Interviewer: An arginine stands out among the valines and leucine on the strands of this site, in a HIT domain-containing protein from an Actinomycetes bacterium. Our binder is a nanobody, numbered sequentially.

Target: MLAREGEHVAKGDGFVAIRDINPQADVHLLVLPERHVDTFRDVSAFTPDESSRMLAFIADTARQAGLEDYRVIVNAGAGAGQTVFHLHWHILGWTGGDAPGMVGV

Starting binder: QVQLVESGGGLVQVGGSLRLSCVVSGSISSLGLIGWYRQAPGKRREMVADIYGNGAASYAGSVKGRFTISRDNAKKTSYLQMNNVKPEDTGVYYCRLIHGRRYWGQGTQVTVSS

Folding the sequences together gives this model.
């Protein structure tokens, strides 16, 4: 998920955006801090400034992809479906129709 | 109403160069994600390159190092510079825009001859 630098669609302020290699939507991007943070449970280790920059980076990434309506998902822990223990946010856009009710990420 | 018009296609010799343009018109304030796709006869449409609003670009492996995607936001235009073309680059080239929904152009034919 995090391995290939040539796949970065955005990078800055301590964050990167990449394409998901197994997309579950017409547009499927991942946003993650460059520094290692295991799960969403650990965001209290971020300063208020870092947290603000993370949220802004997520929104900006969606805008750079031309998305107007999109879903943002984070899975916290293995019981909620997290399989890679480096904090990452899913950005999902459906550009040909309405979003489904459920999506497996 | 958003419309995409590709141009610049035509006949080009192996090893030559060609520049395609995609002009976006209609009521939009900014461009989003622009992609170039191609379809050879009997084959599926495949991604060639795309470029995000911030200028970040990605390429299919078969064209990396030979093709360059760019955008001019003021002109609402994307360009695909095709260098060192090969016979396998022959096909109809389509521009795709994601701006909320996705939009496709009608395509422009590129034919690489020896």
């Amino acid at each position: 998920m995090l391995a290939r630098e040539g796949e970065h669609v955005a990078k800055g302020d301590g964050f990167v955006a990449i394409r998901d290699i197994n997309p579950q939507a017409d547009v499927h991007l991942l946003v993650l801090p460059e520094r290692h943070v295991d799960t969403f449970r650990d965001v209290s280790a971020f300063t208020p400034d870092e947290s603000s920059r993370m949220l802004a980076f997520i929104a900006d990434t969606a805008r750079q992809a031309g998305l107007e309506d999109y879903r943002v998902i984070v899975n916290a822990g293995a019981g909620a479906g997290q399989t890679v223990f480096h904090l990452h946010w899913h950005i999902l856009g459906w550009t040909g129709g309405d979003a489904p009710g459920m999506v497996g990420v | 109403q958003v419309q995409l018009v590709e141009s610049g296609g035509g006949l080009v010799q192996v090893g030559g160069s060609l520049r395609l343009s995609c002009v976006v018109s209609g009521s939009i304030s900014s461009l989003g994600l622009i992609g170039w796709y191609r379809q050879a006869p009997g084959k599926r449409r495949e991604m060639v390159a795309d470029i995000y609003g911030n200028g970040a670009a990605s390429y299919a492996g078969s064209v990396k190092g030979r093709f360059t995607i760019s955008r001019d936001n003021a002109k609402k235009t994307s360009y695909l510079q095709m260098n060192n073309v090969k016979p396998e680059d022959t096909g109809v080239y389509y521009c795709r825009l994601i701006h909320g929904r996705r939009y496709w152009g009608q395509g422009t034919q590129v034919t690489v001859s020896s």

Designer: That is the target's Arg19, initially paired with binder Asp50. All structures and binding effects here are computed estimates that experiments would need to confirm.

Interviewer: Binder Arg101, in CDR3, grazes target Thr95. Arg101→Asn: keep or toss, by prediction?

Designer: Toss; predicted binding worsens. Asn grazes Thr95 too, so the contacts leave the loss unexplained.

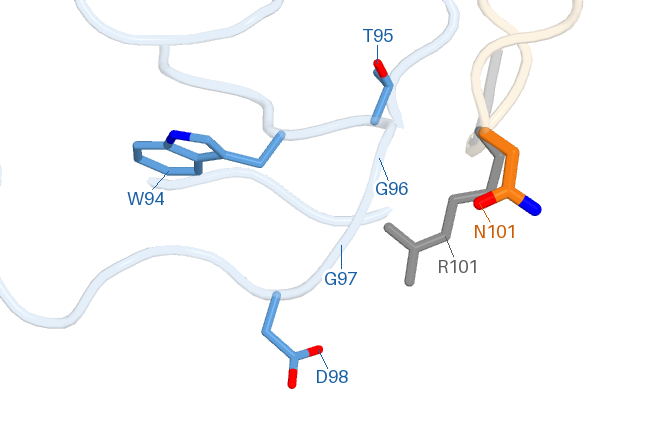
Arg101→Asn near Thr95, with the old side chain gray, the new one orange and target residues blue. Dashes in these pictures mark polar contacts in a single prediction; a bond that most other predictions lack is treated as absent in the text.

Interviewer: Gly100 makes a backbone hydrogen bond with target Gly66. Can Gly100→Ser out-bind the incumbent, our best design so far?

Designer: No, it is predicted to fall far short. Ser retains that bond and adds contact with target Glu68. The loop may need a backbone shape that glycine adopts most easily.

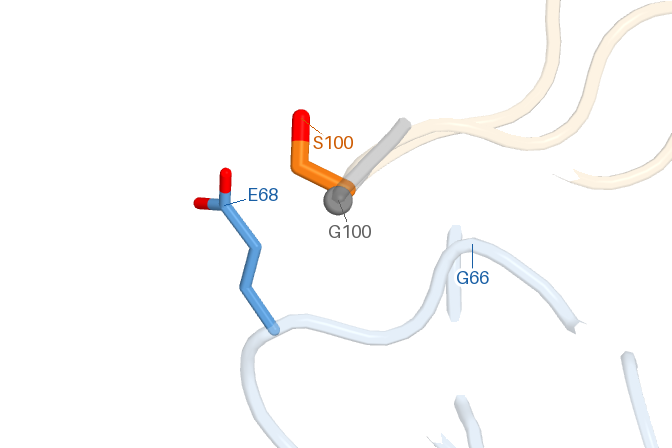
Gly100→Ser beside target Gly66 and Glu68.

Interviewer: Leu33, in CDR1, rests against target Ala65. Where does Leu33→Thr land relative to the incumbent?

Designer: Far below it in predicted binding, with no reliable pose. Shorter, more polar Thr probably cannot replace leucine's hydrophobic contact.

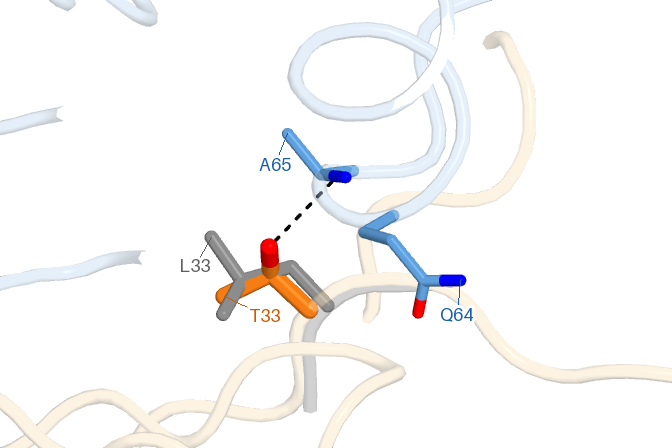
Leu33→Thr beside target Gln64 and Ala65.

Interviewer: Tyr52, in CDR2, touches target Val9, Leu29 and Ala65 and hydrogen-bonds to Arg19. Is Tyr52→Asn better, worse or the same?

Designer: Much worse, by prediction, and its placement is uncertain. Asn likely lacks the ring surface to cover that hydrophobic patch.

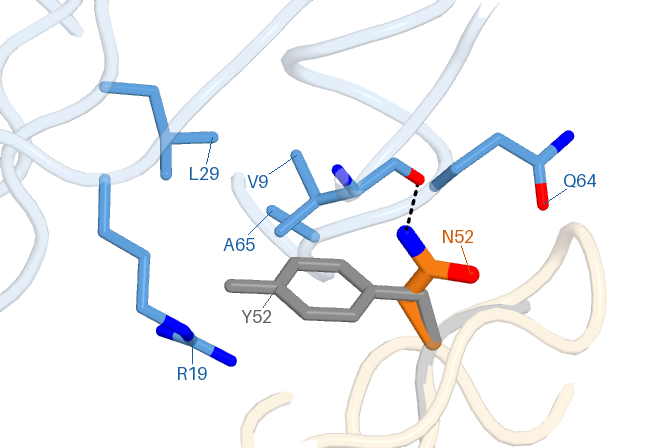
Tyr52→Asn among target Val9, Arg19, Leu29 and Ala65.

Interviewer: Arg102 forms a salt bridge with target Asp26 and meets Thr95 through packing and hydrogen bonds. Keep or toss Arg102→Lys?

Designer: Toss; modelled binding weakens. Only the backbone bond to Thr95 survives. Charge alone seems insufficient without arginine's broad, hydrogen-bonding tip.

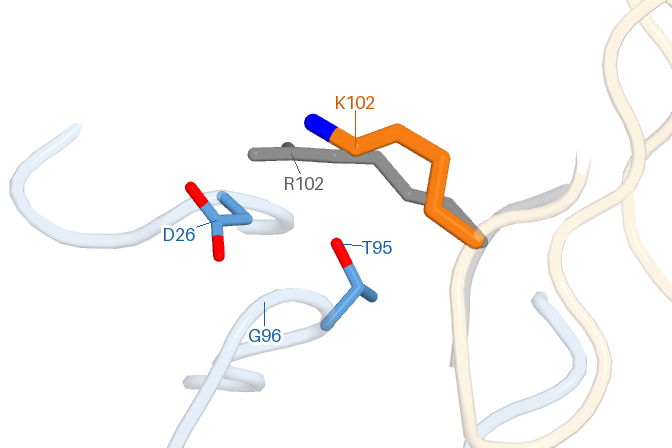
Arg102→Lys near target Asp26 and Thr95.

Interviewer: Gly32 just brushes target Gln64 and Gly66. Can Gly32→Phe beat the incumbent?

Designer: No, predicted binding drops sharply, although the ring lies against target Arg63 and Gly66. A side chain here may strain CDR1.

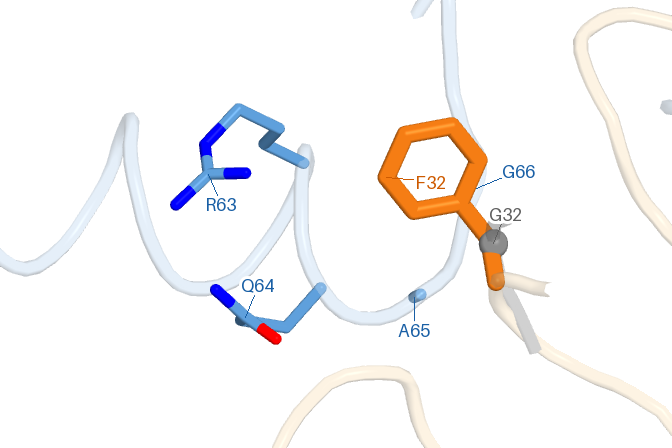
Gly32→Phe beside target Arg63, Gln64 and Gly66.

Interviewer: Leu31 has no lasting target contact, Gly53 bonds to target Gln64 through the backbones, and His99 grazes Gly66 and Glu68. Where do Leu31→Ile, Gly53→Ile and His99→Asn together land?

Designer: Above the incumbent in predicted binding, so all three carry forward. Ile53 keeps the backbone bond and adds packing against Gln64, Ile31 makes no steady contact, and Asn99 skims Gly66. Meanwhile, binder Asp50 and Tyr52 lose their bonds to Arg19, and Ile98 leaves Gly66. The new packing may help, but no edit can be credited alone.

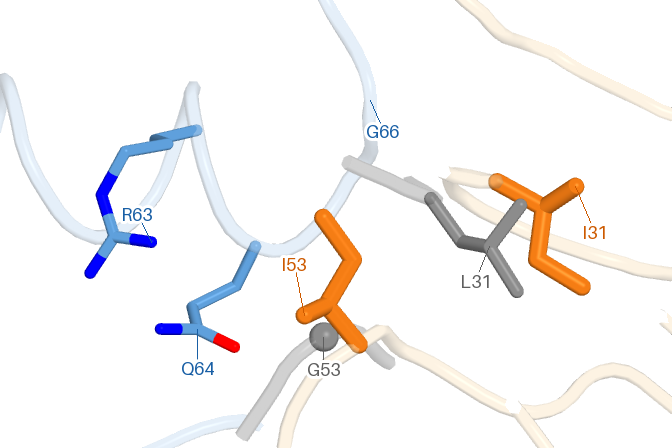
Gly53→Ile and Leu31→Ile with target Arg63, Gln64 and Gly66.

Interviewer: Gly32 now brushes target Gly66, Leu33 meets Ala65, and Ile98 meets Thr95. Is combining Gly32→Asp, Leu33→Val and Ile98→Asn better, worse or the same?

Designer: Far worse in the prediction, with no dependable pose. Losing a glycine and trimming two hydrophobic contacts could each contribute.

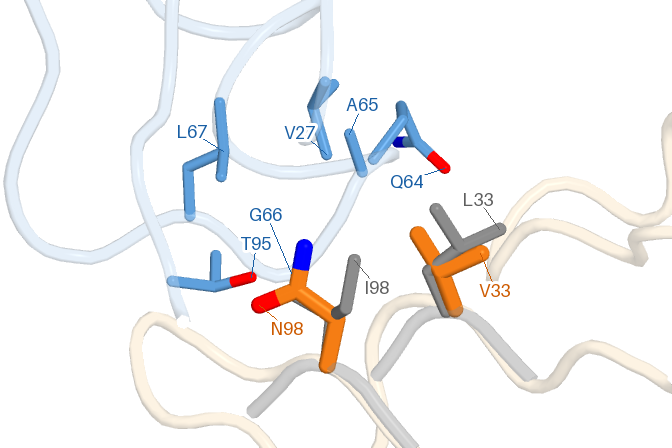
Ile98→Asn and Leu33→Val, laid onto the earlier design's pose, near target Ala65, Gly66 and Thr95.

Interviewer: Asn99 only skims target Gly66. Asn99→Gln: keep or toss?

Designer: Keep; predicted binding improves, making this the incumbent. Gln hydrogen-bonds to target Glu68, probably because its extra carbon gives the amide enough reach. Binder Ile98 also regains contact with Gly66.

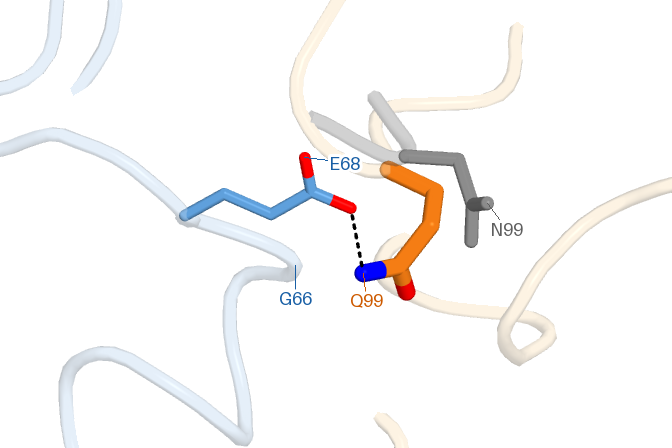
Asn99→Gln beside target Gly66 and Glu68.

Interviewer: Tyr52 now covers target Val9, Gln64 and Ala65, Gly100 bonds to Gly66, and Arg101 grazes Thr95. Can Tyr52→Phe, Gly100→Ile and Arg101→Tyr out-bind the incumbent?

Designer: No, they are predicted to fall far short, and no convincing pose emerges. The earlier serine result makes losing Gly100 a suspect, but the edits cannot be separated.

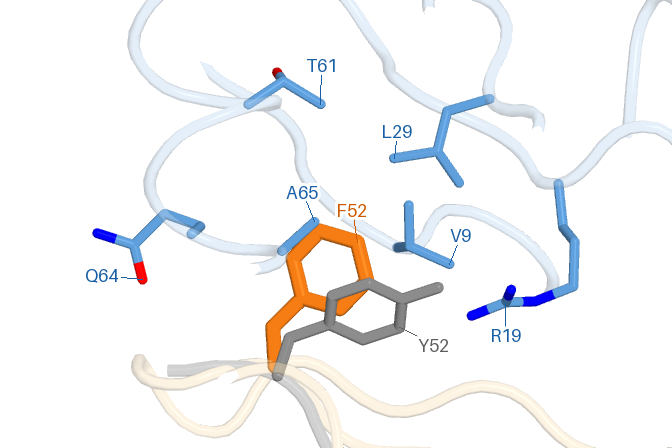
Tyr52→Phe among target Val9, Arg19, Leu29 and Ala65.

Interviewer: With Tyr52 on that same patch, where does Tyr52→Lys land?

Designer: Far below the incumbent in computed binding, without a trustworthy pose. Lys removes the ring and would put positive charge by hydrophobic residues and target Arg19, a likely mismatch.

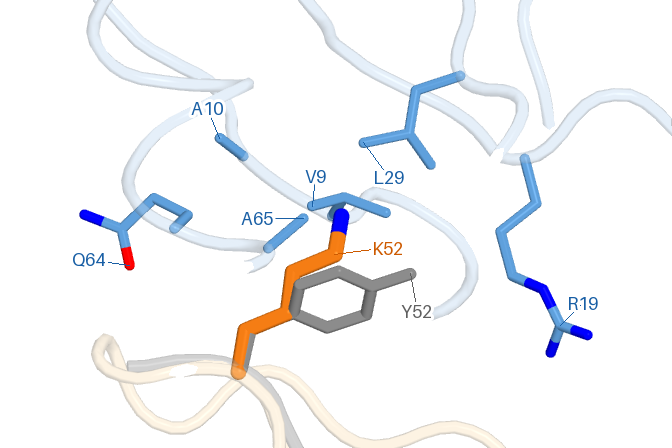
Tyr52→Lys, laid onto the earlier design's pose, near target Val9, Arg19 and Leu29.

Interviewer: Ile98 touches target Gly66 and Thr95, Gln99 bonds to Glu68, and Arg102 holds Asp26 and Thr95. Are Ile98→Leu, Gln99→Ser and Arg102→Lys together better, worse or the same?

Designer: Much worse, by prediction, leaving the pose unresolved. These look conservative, but Lys102 already costs something alone, Ser may not reach Glu68, and Leu branches differently from Ile.

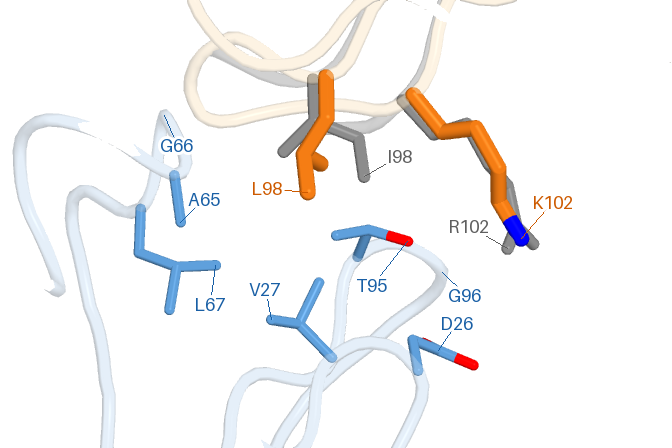
Ile98→Leu and Arg102→Lys near target Asp26, Gly66 and Thr95.

Interviewer: Asn54 hydrogen-bonds to target Val9's backbone and to Gln64, which it also leans on. Tyr52 and Ile98 sit as before. Keep or toss Tyr52→Ile, Asn54→Ile and Ile98→Tyr together?

Designer: Toss; expected binding worsens greatly, with no credible placement. The lost ring, the lost amide or crowding at position 98 could be responsible.

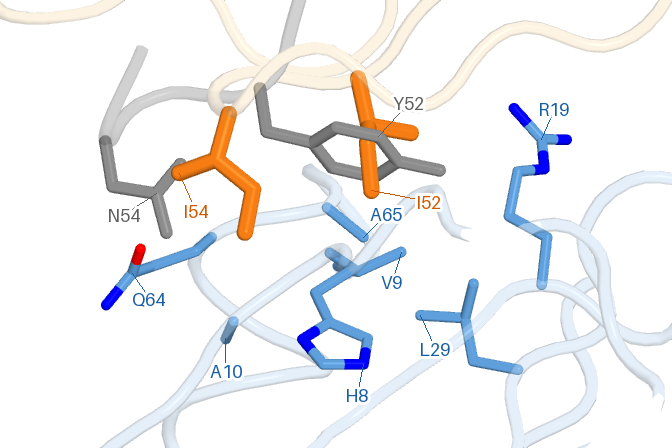
Tyr52→Ile and Asn54→Ile near target Val9, Leu29 and Gln64.

Interviewer: Ser58, in CDR2, touches and hydrogen-bonds to target Arg19. Can Ser58→Phe out-bind the incumbent?

Designer: Yes, it is predicted to, and it becomes the incumbent. The hydrogen bond goes, but Phe lies against target Glu7, Val9 and Arg19. Aromatic rings suit both valine and arginine's flat tip, so the broader contact plausibly outweighs that loss.

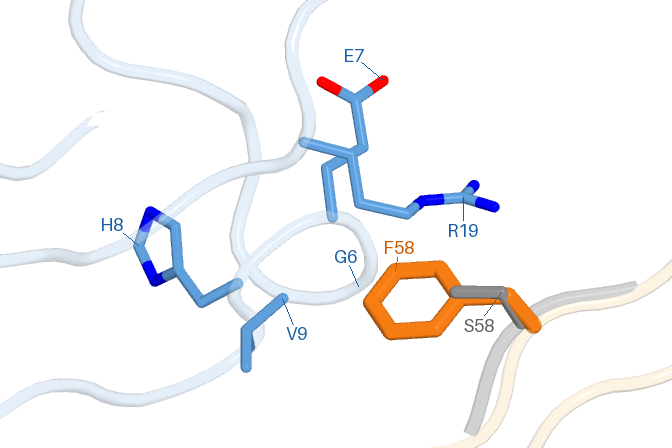
Ser58→Phe beside target Glu7, Val9 and Arg19.

Interviewer: Leu33 meets target Ala65, Ile53 holds Gln64, and Ala56 touches Val9. Where do Leu33→Ser, Ile53→Asn and Ala56→Ser land?

Designer: Far below the incumbent in predicted binding. The serines add hydrogen bonds to the Ala65 and Val9 backbones, and Asn53 keeps the Gln64 contacts, but binder Tyr52 loses its contact with target Leu29. Burying polar groups costs them their water, and the new bonds may not repay that.

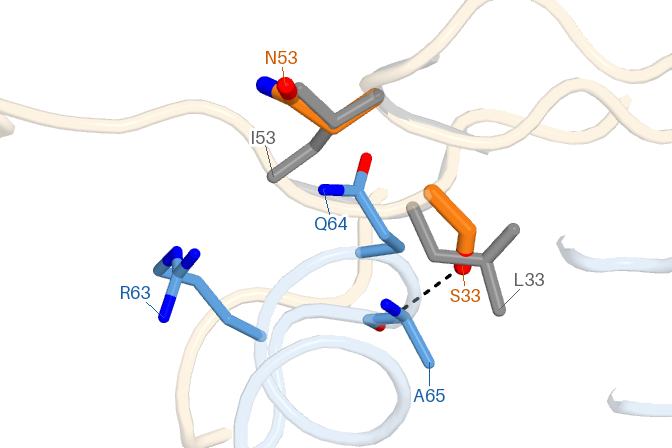
Leu33→Ser and Ile53→Asn beside target Arg63, Gln64 and Ala65.

Interviewer: Arg101 still grazes target Thr95. Is Arg101→Gln better, worse or the same?

Designer: About the same in predicted binding, so the incumbent stays. Gln grazes Thr95 too, and the charge seems dispensable. Length might explain why Asn fares worse, though that edit is on a different background.

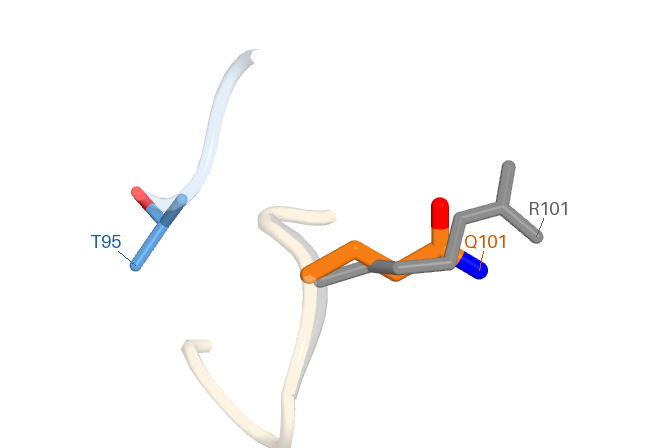
Arg101→Gln beside target Thr95.

Interviewer: Which design comes out best overall?

Designer: The one carrying Leu31→Ile, Gly53→Ile, Ser58→Phe and His99→Gln, reached through Asn. It is predicted to bind far better than the start, with a confidently modelled interface.

Final binder: QVQLVESGGGLVQVGGSLRLSCVVSGSISSIGLIGWYRQAPGKRREMVADIYINGAAFYAGSVKGRFTISRDNAKKTSYLQMNNVKPEDTGVYYCRLIQGRRYWGQGTQVTVSS

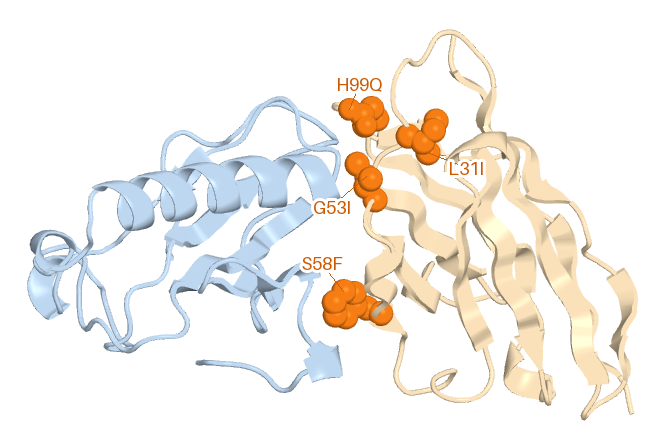
The final complex, with the target pale blue, the binder pale orange and side chains that differ from the start as orange spheres.

Interviewer: What does this target want from a binder?

Designer: The predictions favor hydrophobic cover for its strands and neighboring helix: Tyr52 over target Val9, Leu29, Gln64 and Ala65, Phe58 against Glu7, Val9 and Arg19, and Leu33 on Ala65. The best design also places Ile53 on Gln64, Ala56 on Val9, and Ile98 on Gly66 and Thr95.

For polar contacts, they favor side chains with the right reach and shape: Gln99 to target Glu68 and Arg102 to Asp26, alongside Asn54's bond to the Val9 backbone. A salt bridge to Arg19 appears optional.

They argue against replacing Gly32 or Gly100, removing the ring at 52, shortening Leu33, or trading hydrophobic packing for small polar groups, even when those add hydrogen bonds.